The target was an AAA family ATPase, possibly a single domain of it, and the starting design was a 68-residue minibinder.

Target sequence: MKPAIFFISGTSGSGKSTLVELLKKKLLIVKVYDLDEEGVPEGADENWRRMKTNYWLEKAVNYFSKGKSTIICGVIVPEEVKNCPNYSNLLNVNYGFIRIDETEIRRRLNLRDWSSEQVEGNVIWAQHLERYVKAEKNHLIVDGVKNSPTELAEKFTEWIKKEIESF

Starting design: KKKRRSSSDRRFQRRFRAFMARLKSLLKSLDSSDSSSSSDDDLYRLVPRFLRRFQDFLSQYYSSKRRQ

A model of the two together, with the target as the first chain:
Amino acid sequence: MKPAIFFISGTSGSGKSTLVELLKKKLLIVKVYDLDEEGVPEGADENWRRMKTNYWLEKAVNYFSKGKSTIICGVIVPEEVKNCPNYSNLLNVNYGFIRIDETEIRRRLNLRDWSSEQVEGNVIWAQHLERYVKAEKNHLIVDGVKNSPTELAEKFTEWIKKEIESF
Amino acid sequence: KKKRRSSSDRRFQRRFRAFMARLKSLLKSLDSSDSSSSSDDDLYRLVPRFLRRFQDFLSQYYSSKRRQ
Repeated sequence: MKPAIFFISGTSGSGKSTLVELLKKKLLIVKVYDLDEEGVPEGADENWRRMKTNYWLEKAVNYFSKGKSTIICGVIVPEEVKNCPNYSNLLNVNYGFIRIDETEIRRRLNLRDWSSEQVEGNVIWAQHLERYVKAEKNHLIVDGVKNSPTELAEKFTEWIKKEIESF
Repeated sequence: KKKRRSSSDRRFQRRFRAFMARLKSLLKSLDSSDSSSSSDDDLYRLVPRFLRRFQDFLSQYYSSKRRQ
């Protein structure tokens, strides 16, 4: 068994929280975290973000030494991960993405009474983040509109198990 | 029933609009430039930094609203 780290991103409200809960039930030996479970402080800047991302990498390295894999859910930018001091200590980094099309993003965020600027920014963000994930050697993109929460969890679970397996 | 926006909410919206204007300007310049290696650098290095700041702004805003 080869330990691995998984960064899974998706728009809020699309099933990311449900996916986390389902993955915890399906993958009992895998540690699952929310990147920003403690929130993002008002003064947070690039240094704070790099330190926070590096903290999760440090935890993942510790779990690797114990033969355990880690899943970190949230908004994950592959370039940010790669720029962390602890990145060179990682062996198996994988990027997942829950794809929600532009129409559905707009629908969900308008229901939350987000401003037009917030909605547009999130559409741009989703499009570019998908591009960055696709550029990574080890990635999986799953359609979050076409797949139910259970189907999302099944597809991510199959992928995670495959990446953890050794030849 | 909607509440009147607070001064911190108005400040957030101004900062957010400024971020979006800068991001849109960057994306527009990438579209209009003759494609080269420097365009790839901006796409994979600079744009993600702006998008990260966008997300951190949103996270800060919603954390602040929950504490109220």

The binder met the target with two helices. On the first, Phe16, Arg17, Met20, Lys24 and Leu27 lay along the target helix running from Glu117 to His128. The second reached from target Arg131 and Tyr132, past Trp125, to the target loops bearing Val40 and Trp114. Along the way, binder Arg52 formed a salt bridge with target Glu80, and binder Asp56 formed one with target Arg49.

Every structure and binding outcome here is a prediction from a modelled interface, and none was measured. Each round edited the binder's parent sequence, meaning the best design so far, and was compared with it.

## Round 1

The edits were Arg17Lys and Tyr61Trp. Arg17, on the first helix, had rested against target Glu117, while Tyr61, on the second, had only grazed target Gln118. Think of the pair as a large predicted upgrade to binding.

Lys17 stayed against Glu117, and Trp61 packed on target Trp114 and Gln118. Binder Gln13 also gained a hydrogen bond to target Ser115, and Met20 reached target Glu117 and Glu120, though Phe16 and Phe54 gave up some packing. The larger indole ring plausibly covered surface that tyrosine could not, but the edits were not tested separately. Both entered the parent sequence.

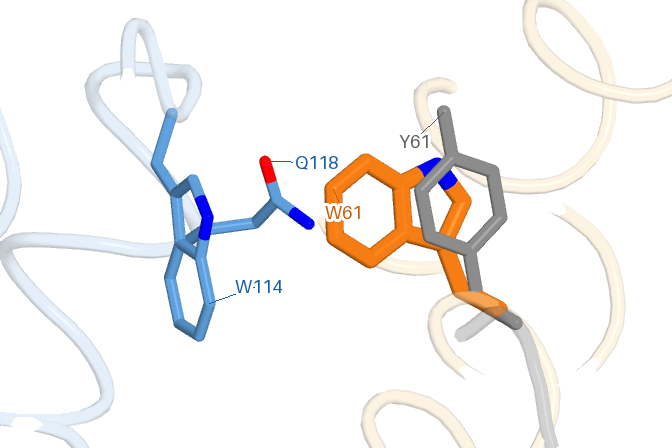
Tyr61Trp beside target Trp114 and Gln118, with the old side chain in gray, the new one in orange and target residues in blue. Throughout, dashed lines are the polar contacts of just the one model drawn; a bond that most other predictions lack is treated as absent in the text.

## Round 2

Phe57Leu and Tyr62Gln both fell on the second helix. Phe57 had made no lasting contact with the target, and Tyr62 had leaned on target Trp114. Following these edits, the complex showed improved predicted binding.

Leu57 also stayed clear of the target, and Gln62 just brushed target Ser12 and Trp114. These contacts did not explain the gain. Both edits were carried forward.

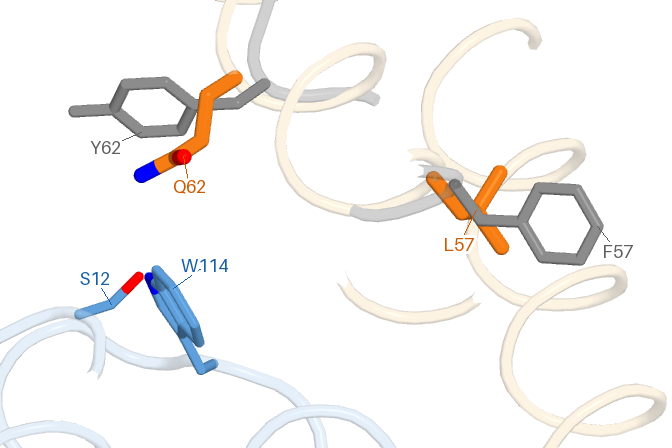
Tyr62Gln and Phe57Leu, with target Ser12 and Trp114.

## Round 3

Phe54Asn and Gln60Pro came next. Phe54 had packed on target Gln118 and Gly121, while Gln60 had touched target Val40 and hydrogen-bonded to the backbone of Pro41. Once these were introduced, the design became a much weaker binder in the prediction.

No reliable pose emerged. Asparagine probably could not replace a broad ring over the space beside a glycine, and proline tends to disrupt helices, so either could have been responsible. The parent sequence was kept.

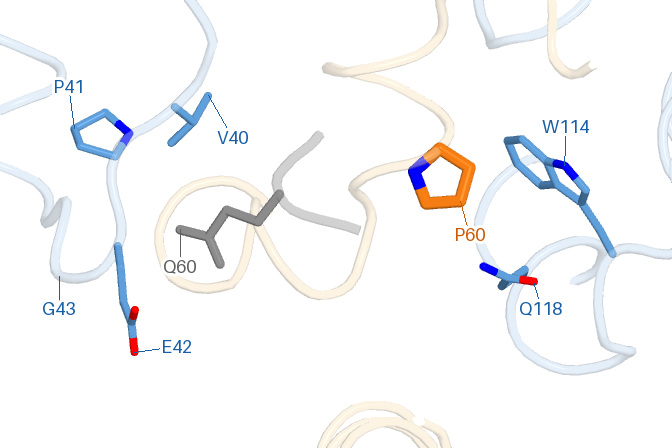
Gln60Pro, overlaid on the parent's pose, near target Val40, Pro41 and Glu42.

## Round 4

Gln13Glu and Leu27Ile changed the first helix. Gln13 had hydrogen-bonded to target Ser115, and Leu27 had lightly touched target Ile124 and His128. The predicted outcome was a loss of binding to the target.

Glu13 held no stable contact, although Ile27 packed on His128 and binder Pro48 reached target Val77. Glutamate lacks glutamine's hydrogen-bond donor and may have been unwelcome near target Glu117. Neither edit was retained.

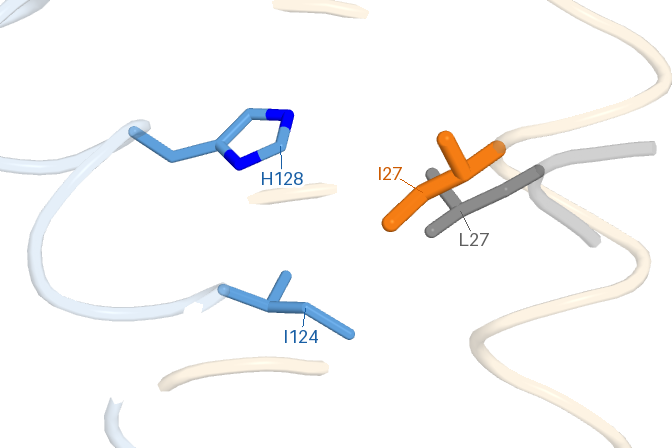
Leu27Ile beside target Ile124 and His128.

## Round 5

This round paired Lys17Met with Arg52Ala. Lys17 had lain against target Glu117. Arg52, despite sitting near the like-charged target Arg49, had bridged to target Glu80 and hydrogen-bonded to the backbone of Val75. For this pair, predicted binding worsened sharply.

The model could not place the binder with confidence. Both edits removed a positive charge next to a target glutamate, and alanine could supply none of arginine's hydrogen bonds, which likely mattered. The parent sequence stood.

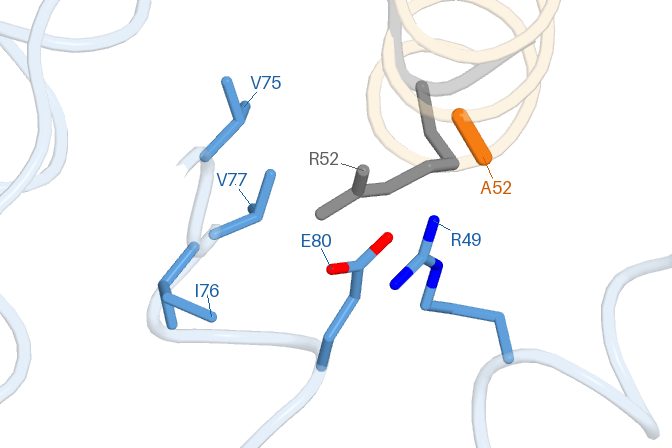
Arg52Ala, overlaid on the parent's pose, with target Arg49, Val75 and Glu80.

## Round 6

Phe16His, Val47Tyr, Ser59Leu and Gln60Ala were made together. Phe16 had touched target Gln118, and Val47 target His128. Ser59 and Gln60 had rested on target Val40, with Gln60 also bonding to the Pro41 backbone. Think of this set as a large predicted downgrade to binding.

The binding pose was uncertain. Tyrosine may have crowded His128, or the loss of Gln60's hydrogen bond may have loosened the loop contact, but no single edit could be blamed. All were dropped.

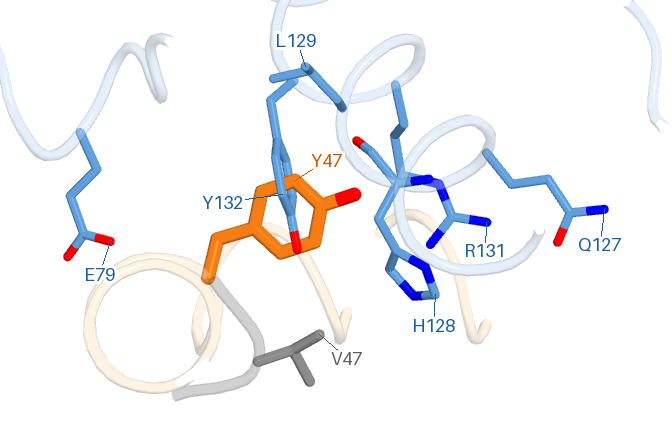
Val47Tyr, overlaid on the parent's pose, near target His128, Arg131 and Tyr132.

## Round 7

Gln13Leu and Lys17Asn replaced the first helix's partners for target Ser115 and Glu117, respectively. Following these edits, the complex showed severely impaired predicted binding.

Leu13 only skimmed Ser115, and Asn17 still touched Glu117 but carried no charge. Binder Lys24 formed a salt bridge to Glu117, while Met20 and Leu23 lost packing along the target helix. The missing hydrogen bond and charge may have let the first helix settle less favorably. The parent sequence was unchanged.

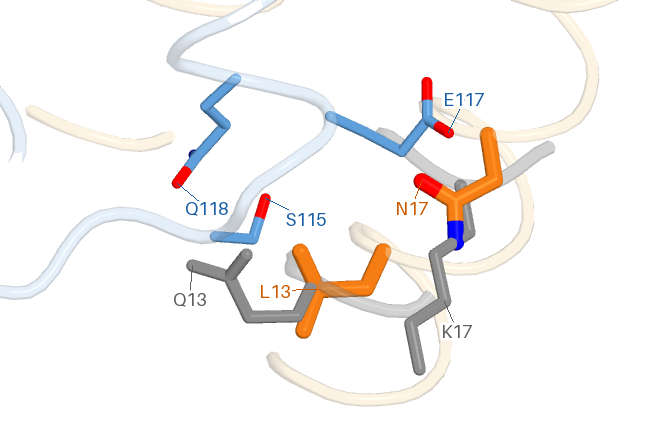
Gln13Leu and Lys17Asn with target Ser115, Glu117 and Gln118.

## Round 8

The edits were Val47Ala and Arg52Phe. Val47 had packed on target His128, and Arg52 had bonded to target Glu80 and the Val75 backbone. Once they were introduced, the design became a weaker predicted binder.

Ala47 made only glancing contact with target His128 and Tyr132. Phe52 lay against target Arg49 and Glu80 without the salt bridge or hydrogen bond. Bulk alone seemed a poor substitute at this polar site, though the smaller Ala47 may have contributed. Both edits were discarded.

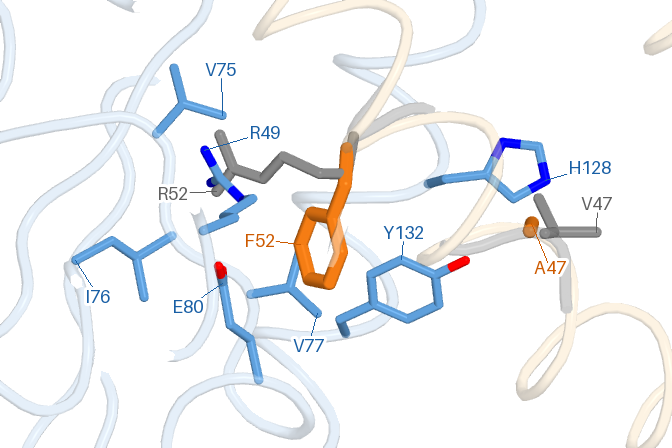
Arg52Phe and Val47Ala with target Arg49, Val75, Glu80, His128 and Tyr132.

## Round 9

Lys17Arg restored the starting residue beside target Glu117, and Ser59Asn altered a contact with target Val40. The predicted outcome was no real change in binding.

Both new residues kept those partners, and binder Gln62 settled against target Trp114. Either long, positive side chain apparently suited position 17, which suggested that Trp61 had supplied most of the gain in round 1. The parent sequence stayed as it was.

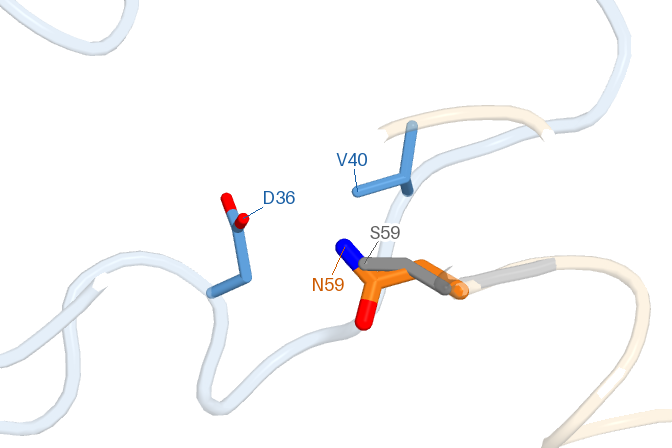
Ser59Asn near target Asp36 and Val40.

## Round 10

Leu43Ile and Gln55Glu lay on the second helix. Leu43 had packed on target Arg131, with a backbone hydrogen bond to target Tyr132. Gln55 had touched target Val75 and Trp125, hydrogen-bonding to the latter. With these edits, predicted binding held.

All those contacts survived. Both replacements were close in size to the originals, and glutamate can accept a hydrogen bond from tryptophan much as glutamine does, which probably explained the tolerance. Neither was adopted.

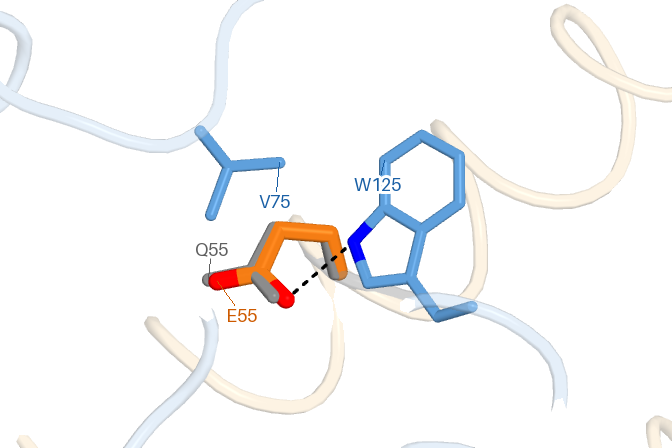
Gln55Glu beside target Val75 and Trp125.

## Round 11

Arg45Gln and Leu58Phe followed. Arg45 had rested on target Glu79, and Leu58 on target Trp114. Think of this pair as a predicted downgrade to binding.

Gln45 lost touch with the target, while Phe58 packed on both Trp114 and target Gln118. Removing the positive charge near Glu79 may have outweighed the added packing, or the ring may have fitted less comfortably than leucine. The parent sequence was retained.

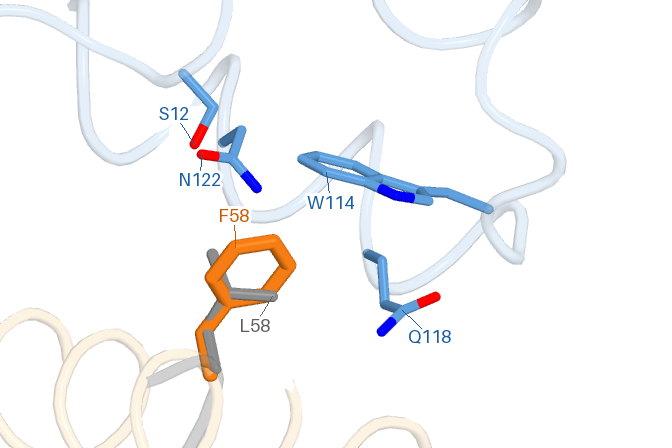
Leu58Phe among target Ser12, Trp114, Gln118 and Asn122.

## Round 12

This round combined Phe16Tyr, Leu27Ile, Arg45Ala and Asp56Asn. Phe16 had contacted target Gln118, Leu27 had grazed target Ile124 and His128, and Arg45 had touched target Glu79. Asp56 had packed on target Val40 and paired with target Arg49. Following these edits, the complex showed greatly impaired predicted binding.

No dependable pose was found. Removing charges that complemented Glu79 and Arg49, with little to replace them, was a plausible cause, but the first-helix edits could also have mattered. None was kept.

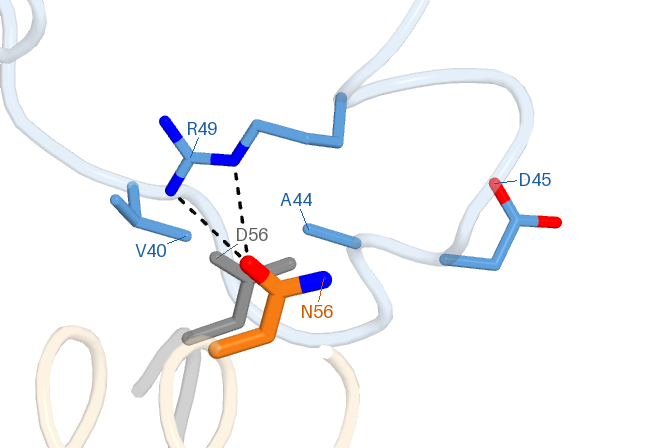
Asp56Asn near target Val40, Ala44, Asp45 and Arg49.

## Round 13

Tyr44Glu, Pro48Leu, Asp56Tyr and Ser59Asp ran along the second helix. Tyr44 had packed on target Arg131 and Tyr132, and Pro48 on Tyr132. Asp56 and Ser59 had touched target Val40, with Asp56 also bridging to target Arg49. Once these were introduced, the design became a tighter predicted binder.

Glu44 formed a salt bridge with Arg131, and Leu48 nestled among target Val77, Glu79, Trp125 and Tyr132. Tyr56 spread across target Val40, Ala44, Asp45, Trp48 and Arg49 and hydrogen-bonded to the Asp45 backbone. Asp59 remained on Val40.

The broader packing at 48 and 56 likely more than repaid the lost Asp56 salt bridge, and replacing proline may have steadied the helix. Credit could not be divided among the edits, and all entered the parent sequence.

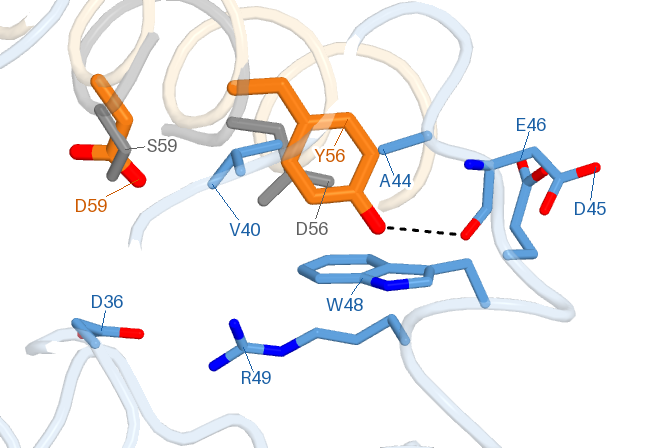
Asp56Tyr and Ser59Asp with target Val40, Ala44, Asp45, Trp48 and Arg49.

## Round 14

The edits were Arg5Gln, Leu27Arg, Phe54Ile and Leu58Phe. Arg5, in a loop, had brushed target Asp113 and Ser115. Leu27 had packed on target Ile124, Phe54 on target Gln118 and Gly121, and Leu58 on target Trp114 and Gln118. The predicted outcome was a large loss of binding.

The binder's placement was unreliable. Arginine would put a charge against nonpolar Ile124, and isoleucine lacks the flat face that Phe54 offered Gly121. Either could have hurt, as could Phe58. The set was dropped.

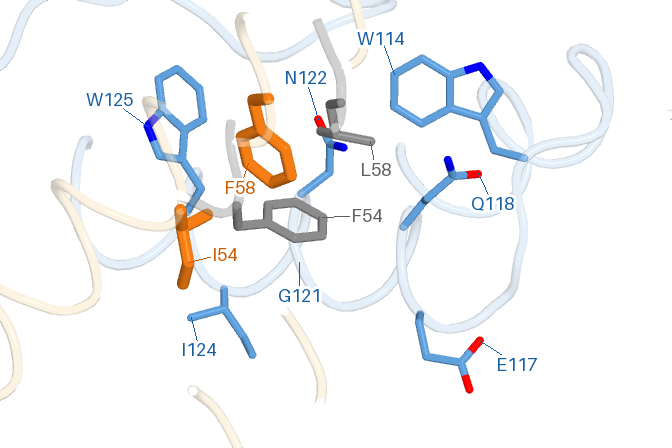
Phe54Ile and Leu58Phe with target Trp114, Gln118, Gly121 and Trp125.

## Round 15

Phe16Leu and Lys24Leu returned to the first helix. Phe16 had packed on target Gln118, while Lys24 had only just reached target Glu120. For this pair, predicted binding worsened.

Leu16 touched target Glu117 and Gln118, and Leu24 grazed target Ile124. Binder Leu51 and Arg52 gained some packing, but Tyr56 lost target Trp48 and its bond to the Asp45 backbone, and binder Arg49 no longer packed on target Glu46. These distant changes suggested a shift of the whole binder. The parent sequence stood.

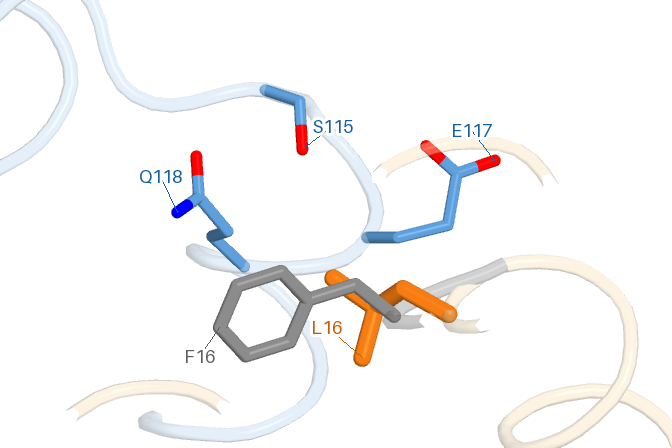
Phe16Leu near target Ser115, Glu117 and Gln118.

## Round 16

Leu27Ala was paired with Arg52Met. Leu27 had packed on target Ile124, and Arg52 had bonded to target Glu80 and the Val75 backbone. Think of these edits as a predicted downgrade to binding.

Ala27 fell out of contact, and Met52 merely rested on Glu80. Binder Asp59 gained a salt bridge to target Arg49, and Gln60 and Ser63 gained hydrogen bonds to the target backbone, while packing thinned elsewhere. These gains apparently did not make up for arginine's bonds and leucine's nonpolar contact. Neither edit was carried forward.

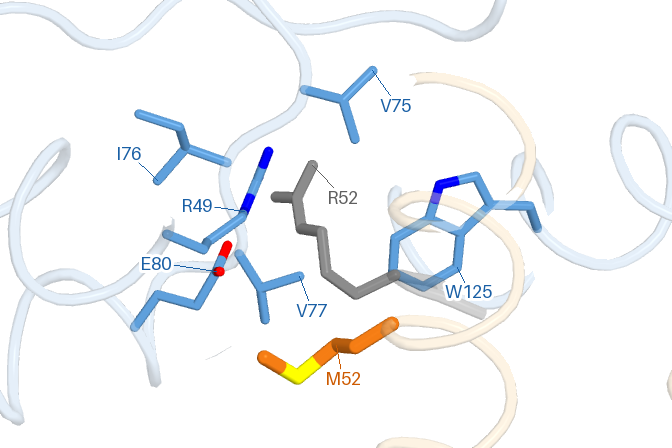
Arg52Met with target Arg49, Val75, Glu80 and Trp125.

## Round 17

Asp9Glu, on the first helix, and Ser38Ala, on the second, changed residues that had no persistent target contact. Following these edits, the complex showed essentially unchanged predicted binding.

Both positions stayed off the interface, which probably explained the result. Binder Gln13 lost a hydrogen bond to target Gln118 at no evident cost. The parent sequence was kept.

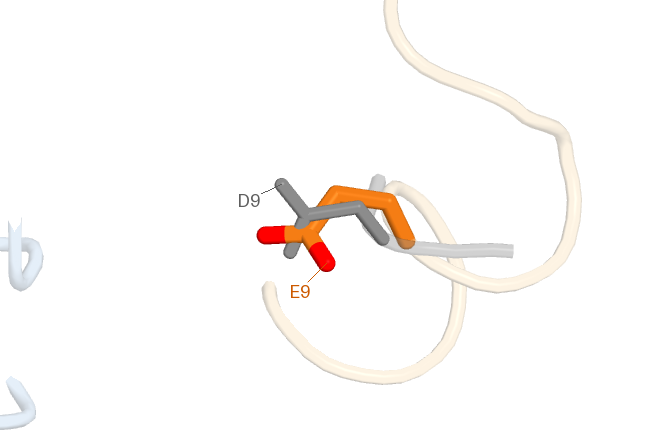
Asp9Glu, with no target residue close enough to be drawn.

## Round 18

Glu44Leu and Leu48Tyr lay on the second helix. Glu44 had paired with target Arg131, and Leu48 had packed among target Val77, Glu79, Trp125 and Tyr132. Once they were introduced, the design was predicted to be neither a tighter nor a weaker binder.

Leu44 left the interface, and binder Arg45 lost its salt bridge to Glu79. Tyr48 kept Val77, Trp125 and Tyr132 and hydrogen-bonded to target Glu80, while binder Leu51 reached target Ile124. Gains and losses may have cancelled. The edits were not adopted.

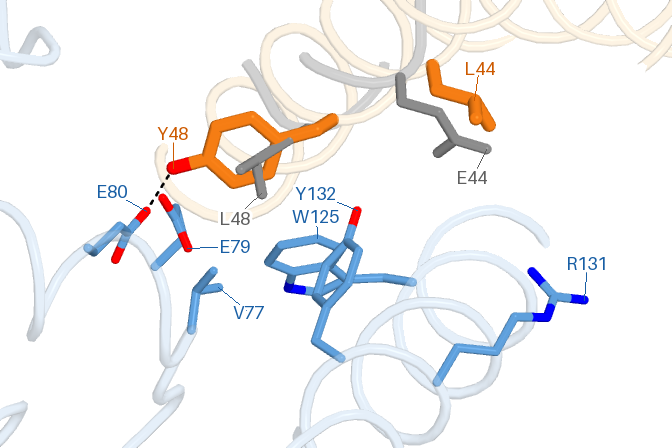
Leu48Tyr and Glu44Leu with target Val77, Glu80, Trp125, Arg131 and Tyr132.

## The best design

The best design came from round 13. It carried Arg17Lys, Tyr44Glu, Pro48Leu, Asp56Tyr, Phe57Leu, Ser59Asp, Tyr61Trp and Tyr62Gln. Its interface was modelled with confidence, and its predicted binding was far better than that of the starting design.

Final sequence: KKKRRSSSDRRFQRRFKAFMARLKSLLKSLDSSDSSSSSDDDLERLVLRFLRRFQYLLDQWQSSKRRQ

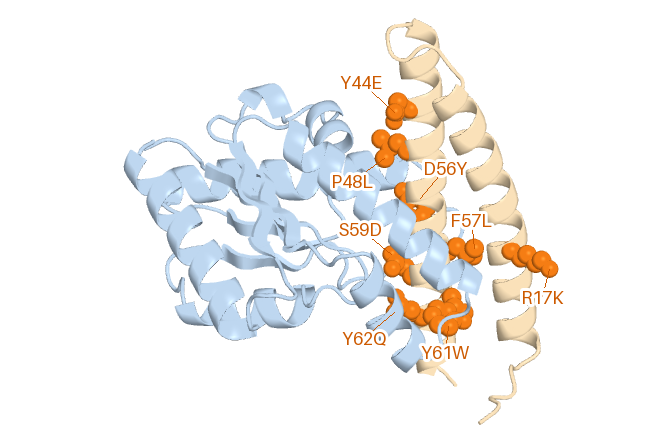
The whole final complex, with the target in pale blue, the binder in pale orange and side chains that differ from the start as orange spheres.

## What the target wants

Because edits always came in groups, preferences at single positions remained inferences. On the binder's second helix, the predictions favored large side chains that covered the target's nonpolar and aromatic surface. These were leucine or tyrosine at 48 by target Val77, Trp125 and Tyr132, phenylalanine at 54 over target Gly121, tyrosine at 56 against target Val40 and Trp48, and Leu58 and Trp61 on target Trp114.

They also favored matched polar groups, above all Arg52 for target Glu80 and the Val75 backbone. Arg45 complemented target Glu79, and Gln60 bonded to the target's Pro41 backbone. On the first helix, the favored residues were Gln13 for target Ser115, Phe16 on target Gln118, lysine or arginine at 17 beside target Glu117, and Leu27 on target Ile124.

Conservative swaps at 9, 38, 43 and 55 were tolerated, as were asparagine and aspartate at 59. The predictions argued against removing the positive charge at 17, 45 or 52, replacing Phe16, Leu27 or Phe54, giving up the glutamine at 13 or 60, and putting proline into the second helix.